The target is a CENP-V/GFA domain-containing protein.

Target sequence: MAGSHTVGCACGALELELQGEPFGVVECLCGDCRTAGALIESLPGAPPALDERSASRFVLYRKDRVACRKGGEHLRDHRLTPASPTRRLVATCCNSAMLLDFTKGHWVSLYAPRWPEAERPRAEMRIQTASLPDPSALPGDIPNHRGFGLGFAFRMLRAFAAMGFRNPGLPLGGAPIEIPTPPGAA

Starting binder: PPPPTENEAEQAKKTPKERLADWAIDTYAFFRGDMGDQADPDDPEVREEAEFFLSVVRLALAN

Co-folded model of the target and the binder:
């Protein structure tokens, strides 16, 4: 039985409504996610996006299960390069990292810190661990995949099939945000 | 009902099989890049790997 959930930016001005359960929860350790998360965290007052291992915990929803309830005018697109098909939506009212949107994919990757700690979904697997200097130092509590695992790929395929093999896009954001490299990084 | 977006209109021109192929190529390239979206799906090595992934996806759906 699917229900409705609400997640918001740190200040409460932006709220997203999510229908049903996520189809997966993963920790991503790729270099892009570590770099972009750190850049967003460098913005004034930004809440955490990364954990102590610089992992991004993503809660995965079909794009057709995500809507903006209020405050969508606060969202801006961050891209690591101008041509990237991947954007991260930042709620600029409080500089909260809200989600990663691979625009060619059928899903959104919501940043788990947007859930209150008591309700925060737990990761089922780690992906892209090959990016770490020592992947063997990771705990063995959940599967650690150097790239992405077949289980993850199957979940993505199942969700896409349930959508009739359609990508509806995500009609949020659109205006860019530029995040400068912090001073002293020369 | 509201008119379809440009993206939805482009997808409507394709069969589900064609959309699955596009998805498999783009999704593989997304994860193949260590940087998430840096792998070029037109790079011959990336394309060959993505087409193998698509073949696996097709077998999974055939069962």
């Amino acid at each position: 039985m699917a229900g409705s959930h609400t997640v918001g930016c740190a200040c409460g001005a932006l709220e997203l409504e999510l229908q049903g359960e996520p189809f997966g929860v993963v920790e991503c350790l790729c270099g892009d996610c570590r770099t972009a998360g750190a850049l967003i965290e460098s913005l004034p007052g930004a809440p955490p996006a990364l954990d102590e291992r610089s992992a991004s915990r993503f809660v995965l929803y079909r794009k057709d299960r995500v809507a903006c309830r209020k405050g969508g005018e606060h969202l801006r697109d961050h891209r690591l390069t101008p041509a990237s098909p991947t954007r991260r939506l930042v709620a600029t009212c409080c500089n909260s990292a809200m989600l990663l949107d691979f625009t060619k994919g059928h899903w959104v990757s919501l940043y788990a810190p947007r859930w209150p700690e008591a309700e925060r979904p737990r990761a089922e697997m780690r992906i892209q661990t090959a990016s770490l200097p020592d992947p063997s130092a990771l705990p063995g509590d959940i599967p650690n995949h150097r790239g992405f695992g077949l289980g993850f790929a199957f979940r993505m395929l199942r969700a896409f099939a349930a959508m009739g093999f359609r990508n509806p896009g995500l009609p949020l954001g659109g205006a860019p945000i530029e995040i400068p490299t912090p001073p002293g990084a020369a | 009902p509201p008119p379809p977006t440009e993206n939805e209109a482009e997808q409507a021109k394709k069969t589900p099989k064609e959309r699955l192929a596009d998805w498999a190529i783009d999704t593989y390239a997304f994860f193949r890049g260590d940087m998430g979206d840096q792998a070029d799906p037109d790079d011959p090595e990336v394309r060959e790997e993505a087409e193998f992934f698509l073949s696996v996806v097709r077998l999974a759906l055939a069962n």

Nothing here was measured at the bench: every structure and every effect on binding is a computed prediction.

The first step pairs W23->M with F31->D, both in the binder's second helix, and the design ranks worse. W23 hydrogen bonds to target H106 and lies against M156, L157 and F160; methionine loses that bond and the M156 contact. F31 sits among target W107, F148, F152 and M156, and of those, aspartate keeps only F148, though it adds a hydrogen bond to Q128. The binder also shifts. This greasy surface probably prefers large rings, but the two mutations can't be judged separately.

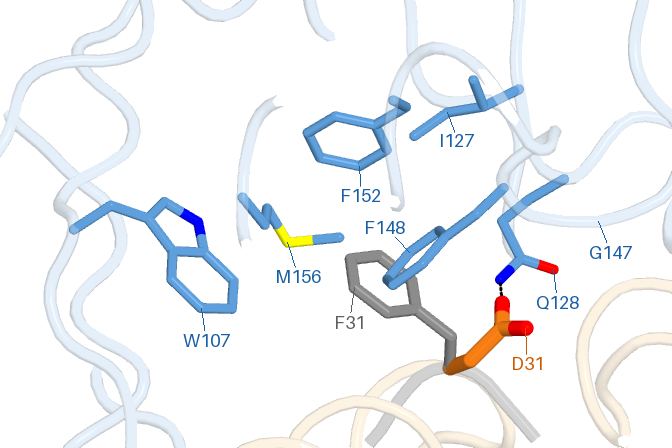
F31->D, with the old side chain in gray, the new one in orange and target residues in blue, including W107, Q128, F148, F152 and M156. Only one of the repeated predictions is pictured each time, with dashes for its possible hydrogen bonds; the description keeps to bonds found in a majority of the models.

Next comes M35->Q, at the end of the second helix, and the ranking is essentially unchanged. Both side chains only graze target D32, so there seems to be little to gain or lose in this pose. The starting binder remains the parent sequence.

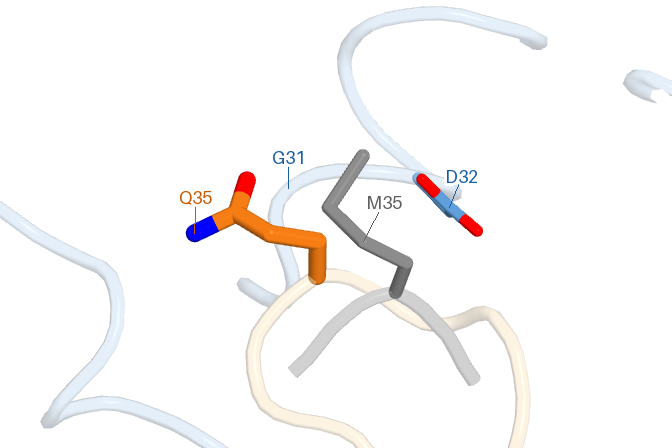
M35->Q beside target G31 and D32.

With R19->H and M35->D, the design is a far poorer predicted binder. R19, early in the second helix, hydrogen bonds to the backbone of target G164 and F165. Arginine's long side chain is well suited to reaching backbone carbonyls, whereas the shorter histidine merely rests on F165. Position 35 still only brushes target D32, so the lost bonds are the likelier cause.

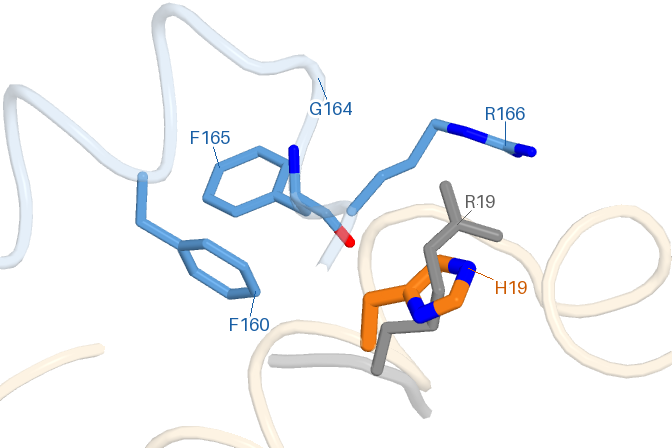
R19->H with target F160, G164, F165 and R166.

Combining R19->W with T27->L, also in the second helix, makes the modelled interaction much weaker. Tryptophan touches target F165 but makes none of arginine's backbone bonds. Leucine presses on target W107 and M156, which threonine hardly reached, yet the binder moves and its F31 loses those same residues. The larger side chain may be crowding its neighbor.

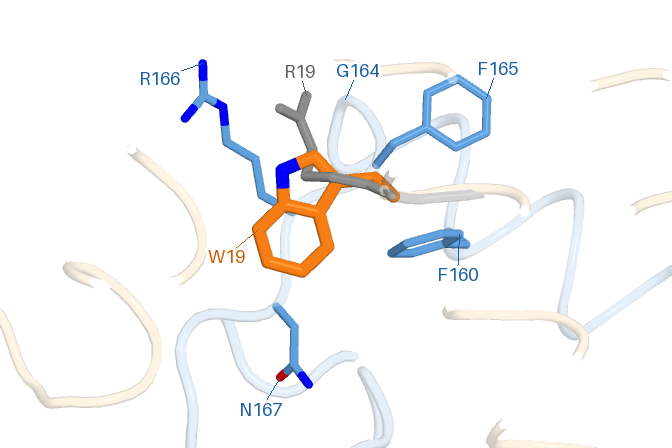
R19->W shown against target F160 and the stretch from G164 to N167.

E8->Q in the first helix and L61->I in the third have a roughly neutral predicted effect. Glutamine gains a hydrogen bond to the backbone of target P168, and isoleucine keeps leucine's contact with target L157 while adding F165. The extra contacts bring no clear benefit, and neither mutation is kept.

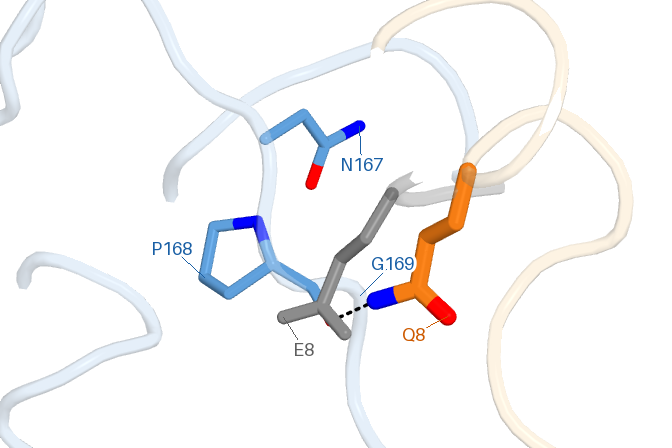
E8->Q near target N167, P168 and G169.

The following step makes E8->D and D37->G, and the design ranks about level with the parent sequence. Aspartate at position 8 is as loosely engaged as glutamate was. D37, in the loop after the second helix, hydrogen bonds to target S84 but also sits near the like charge of target D32. Glycine gives up both and bonds to D32 through its backbone, so loss and relief may cancel.

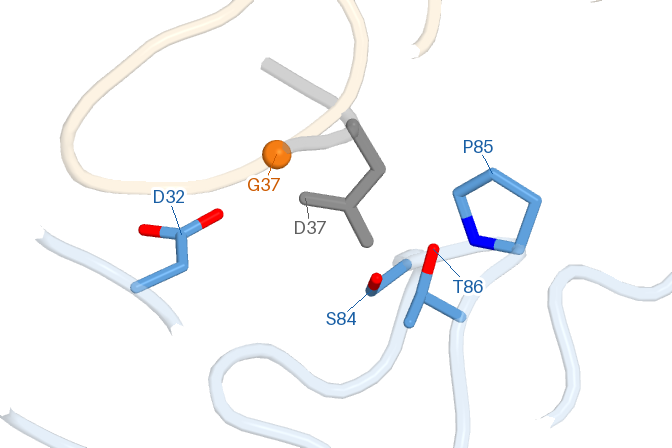
D37->G with target D32, S84, P85 and T86.

R19->W returns, now with T27->V, and the design ranks far lower. Valine touches target W107, and tryptophan settles against target F160 and N167, again without the bonds to G164 and F165. Even a new salt bridge from binder D26 to target K104 doesn't compensate. Losing R19 is the common thread in the large drops so far, although it has never been changed alone.

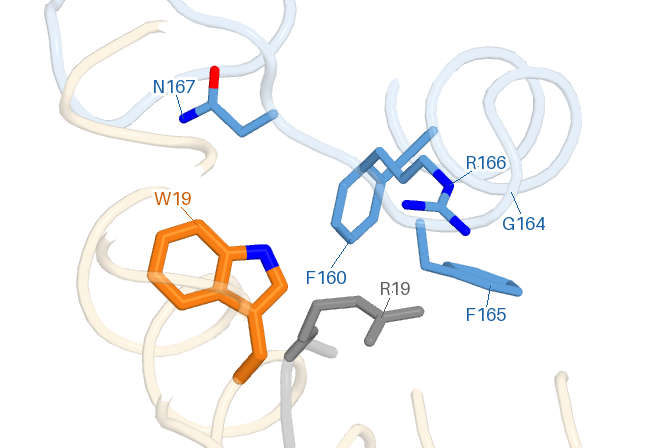
R19->W among target F160, G164, F165, R166 and N167.

For Q11->L with M35->A, the predicted effect is negative. Q11, in the first helix, hydrogen bonds to the backbone of target N167; leucine has no polar group to do that and nearly loses touch. Alanine is as peripheral as methionine was, though binder D37 loses its bond to target S84. Either lost bond could contribute.

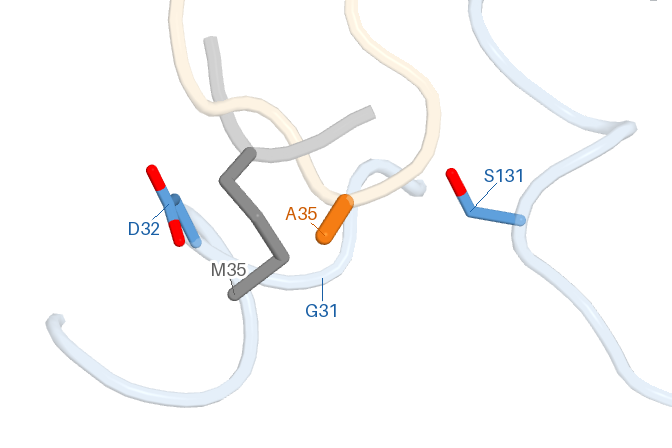
M35->A alongside target G31, D32 and S131.

N7->F and F30->H together give a better predicted binder, which becomes the parent sequence. In the first helix, N7 scarcely reached target N167, while phenylalanine lies against both N167 and K104, whose long side chain offers a ring some nonpolar surface. In the second helix, histidine keeps phenylalanine's contacts with target F102 and W107. Binder E8 gains a bond to the backbone of target G169 as Q11 lets go of N167. Position 7 shows the more visible change, but the credit belongs to the pair.

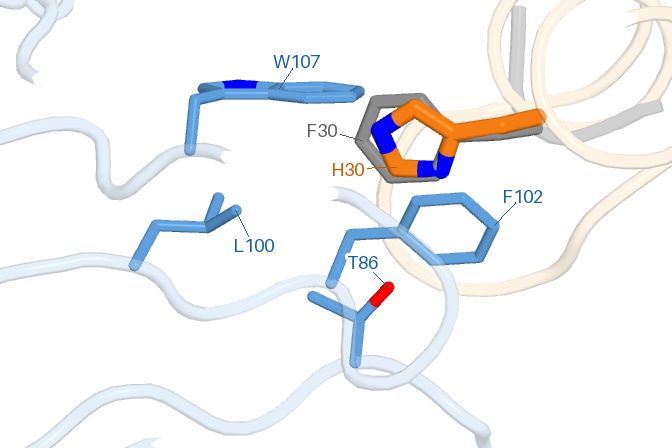
F30->H with target T86, L100, F102 and W107.

P16->H, near the start of the second helix, weakens the modelled interaction. Histidine makes fuller contact with target F165 than proline did, but binder R19 loses its bonds to the G164 and F165 backbone. The bulkier residue plausibly gets in arginine's way, and proline may also help the helix begin in the right place.

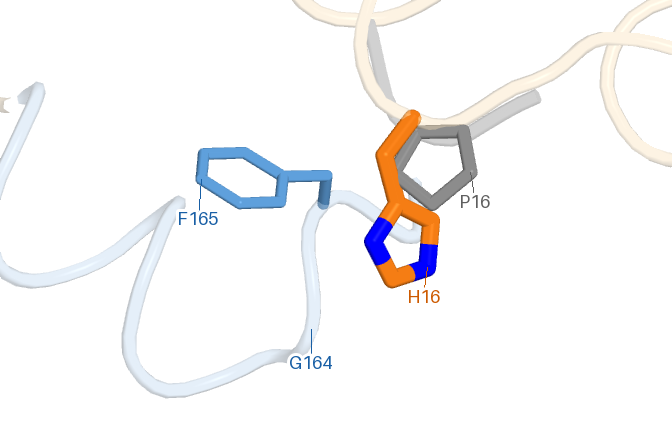
P16->H next to target G164 and F165.

With R19->S and W23->E, the design ranks far worse. The prediction can't place the binder with any confidence, so there are no new contacts to read. Serine is presumably too short for arginine's backbone bonds, and glutamate would bring a charge to the hydrophobic patch of target M156, L157 and F160.

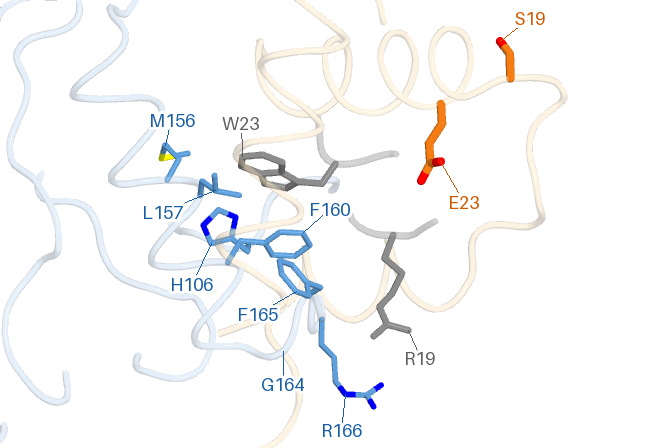
R19->S and W23->E, laid onto the parent sequence's pose, with target H106, M156, L157, F160 and G164 to R166.

The single mutation E8->V has a positive predicted effect and is carried forward. Glutamate lay against target P168 and G169 and bonded to the G169 backbone, while valine only skims that loop. Elsewhere, binder D26 forms a salt bridge with target K104 and binder Q38 meets target P85, though F7 leaves N167. The local contacts don't explain the gain, which may come from a subtle adjustment across the interface.

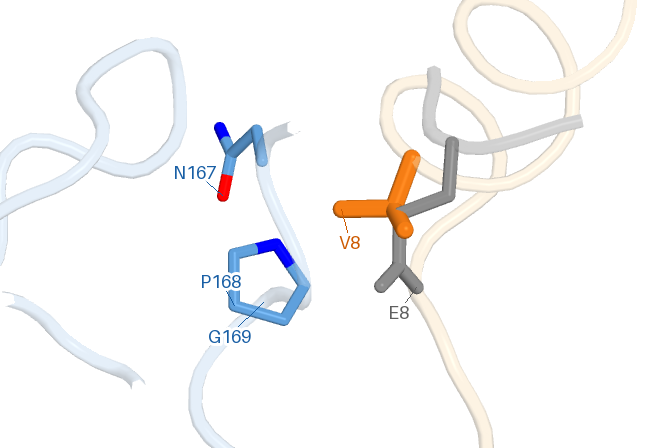
E8->V by target N167, P168 and G169.

D34->P and M35->D, at the end of the second helix, leave the predicted binding about where it was. Proline removes a negative charge near target D32 and lies against target A130 and S131. M35, which in this parent sequence nestles against target C28, C30 and C33, trades those contacts for a backbone bond to D32 when it becomes aspartate. The changes may offset each other, and neither is kept.

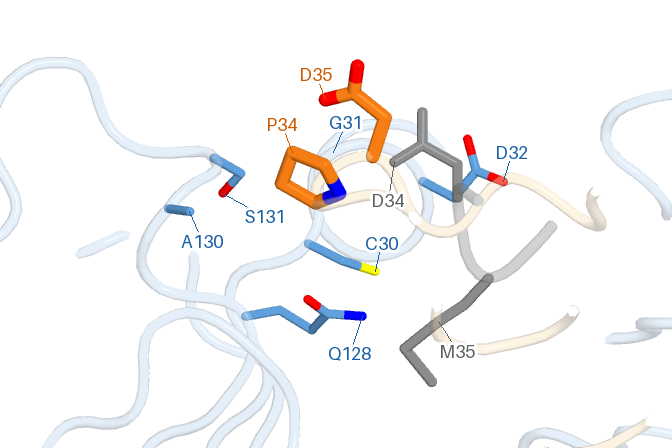
D34->P and M35->D, with the old binder laid onto the new pose, near target C30, G31, D32, Q128, A130 and S131.

L20->D in the second helix and F53->W in the third make a much poorer predicted binder. Both new residues keep their neighbors: target F165 for position 20, and target F148 and A153 for position 53. But the binder shifts, and R19 loses its hold on G164 and F165. A charge against a phenylalanine ring, an oversized ring at position 53, or both could be responsible.

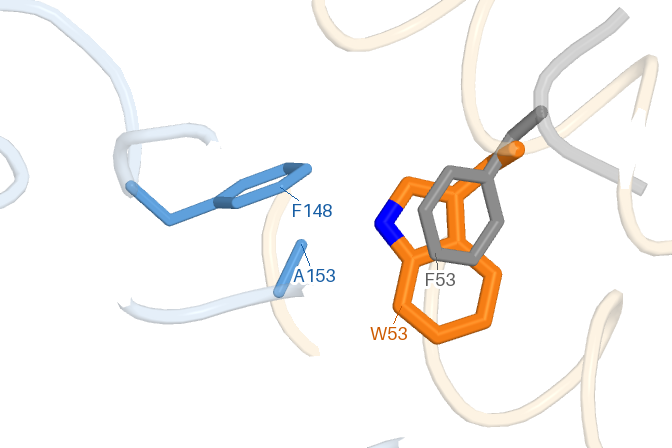
F53->W against target F148 and A153.

When F7->L is paired with D37->G, the design ranks lower. Leucine loses the ring's contact with target K104 and only grazes T103, and the salt bridge from binder D26 to K104 disappears. Glycine drops a hydrogen bond to target T81. D37->G was tolerated earlier, which points toward position 7, although that was with a different parent sequence and partner mutation.

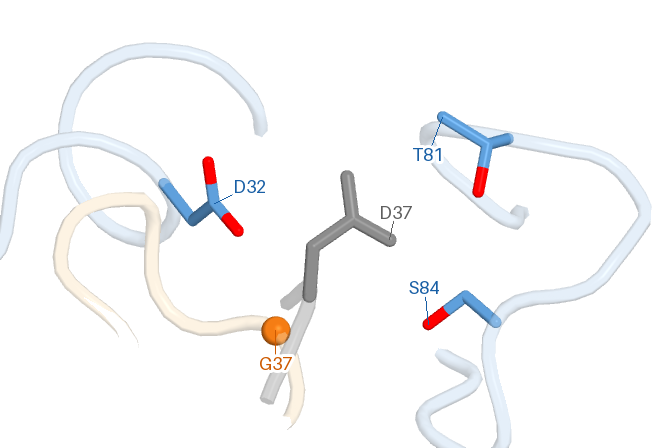
D37->G with target D32, T81 and S84.

With D34->M and V46->D, the modelled interaction gets stronger, and both mutations join the parent sequence. Methionine removes the negative charge beside target D32 and lies against target C30 and Q128. In the third helix, V46 had no lasting contact, whereas aspartate forms a salt bridge with target R146. The pose shifts, moving binder M35 from the target's cysteines to R146 and G147. Better charge matching is a plausible reason, though neither mutation is tested alone.

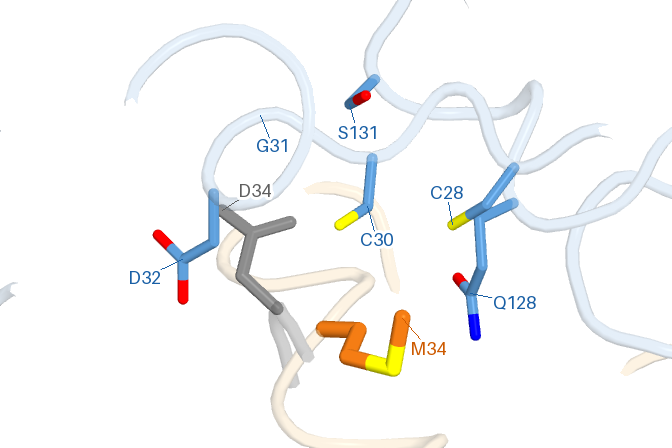
D34->M among target C28, C30, G31, D32, Q128 and S131.

F52->E, in the third helix, has a strongly negative predicted effect. Phenylalanine covers target L150, A153, F154 and L157. Glutamate stays near most of these and bonds to the backbone of target G151, but it loses L157, and the salt bridge between binder D26 and target K104 goes too. The new bond probably can't repay the cost of putting a charge on such an oily surface.

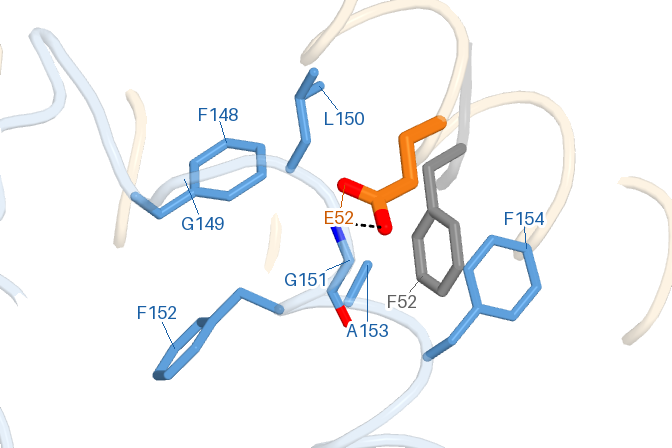
F52->E with the target stretch from F148 to F154.

The best design overall carries N7->F, E8->V, F30->H, D34->M and V46->D. It ranks far better than the starting binder, and its interface is predicted with confidence.

Final binder: PPPPTEFVAEQAKKTPKERLADWAIDTYAHFRGMMGDQADPDDPEDREEAEFFLSVVRLALAN

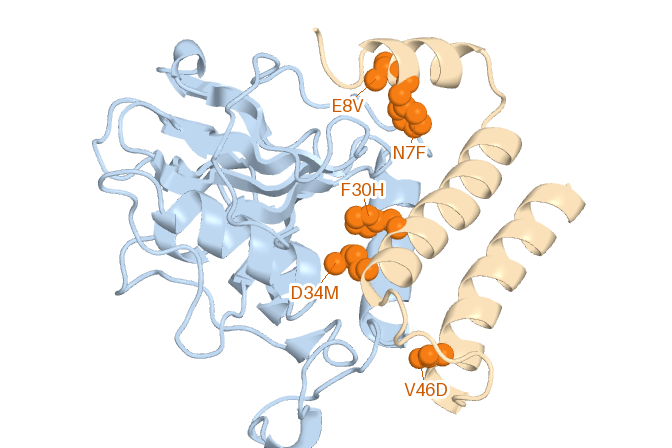
The final complex, with the target in pale blue, the binder in pale orange and the side chains that differ from the start as orange spheres.

For this target, the predictions favor aromatic side chains over the hydrophobic surface formed by W107 and the stretch from F148 to F160. On the binder, that means W23, F31, F52 and F53, with the cleanest evidence for F52. They also favor arginine at position 19 to reach the backbone of target G164 and F165, flanked by compact P16 and nonpolar L20.

Around that core, the preferred binder has a ring at position 7 against target K104, valine at 8, histidine at 30 against target F102 and W107, and uncharged methionine at 34. Its acidic residues face the target's basic ones, with D26 at K104, and D43 and D46 at R146. The things to avoid, going by the predictions, are charges on the hydrophobic surface and any change that removes or dislodges R19, since new contacts elsewhere never make up for losing its backbone bonds.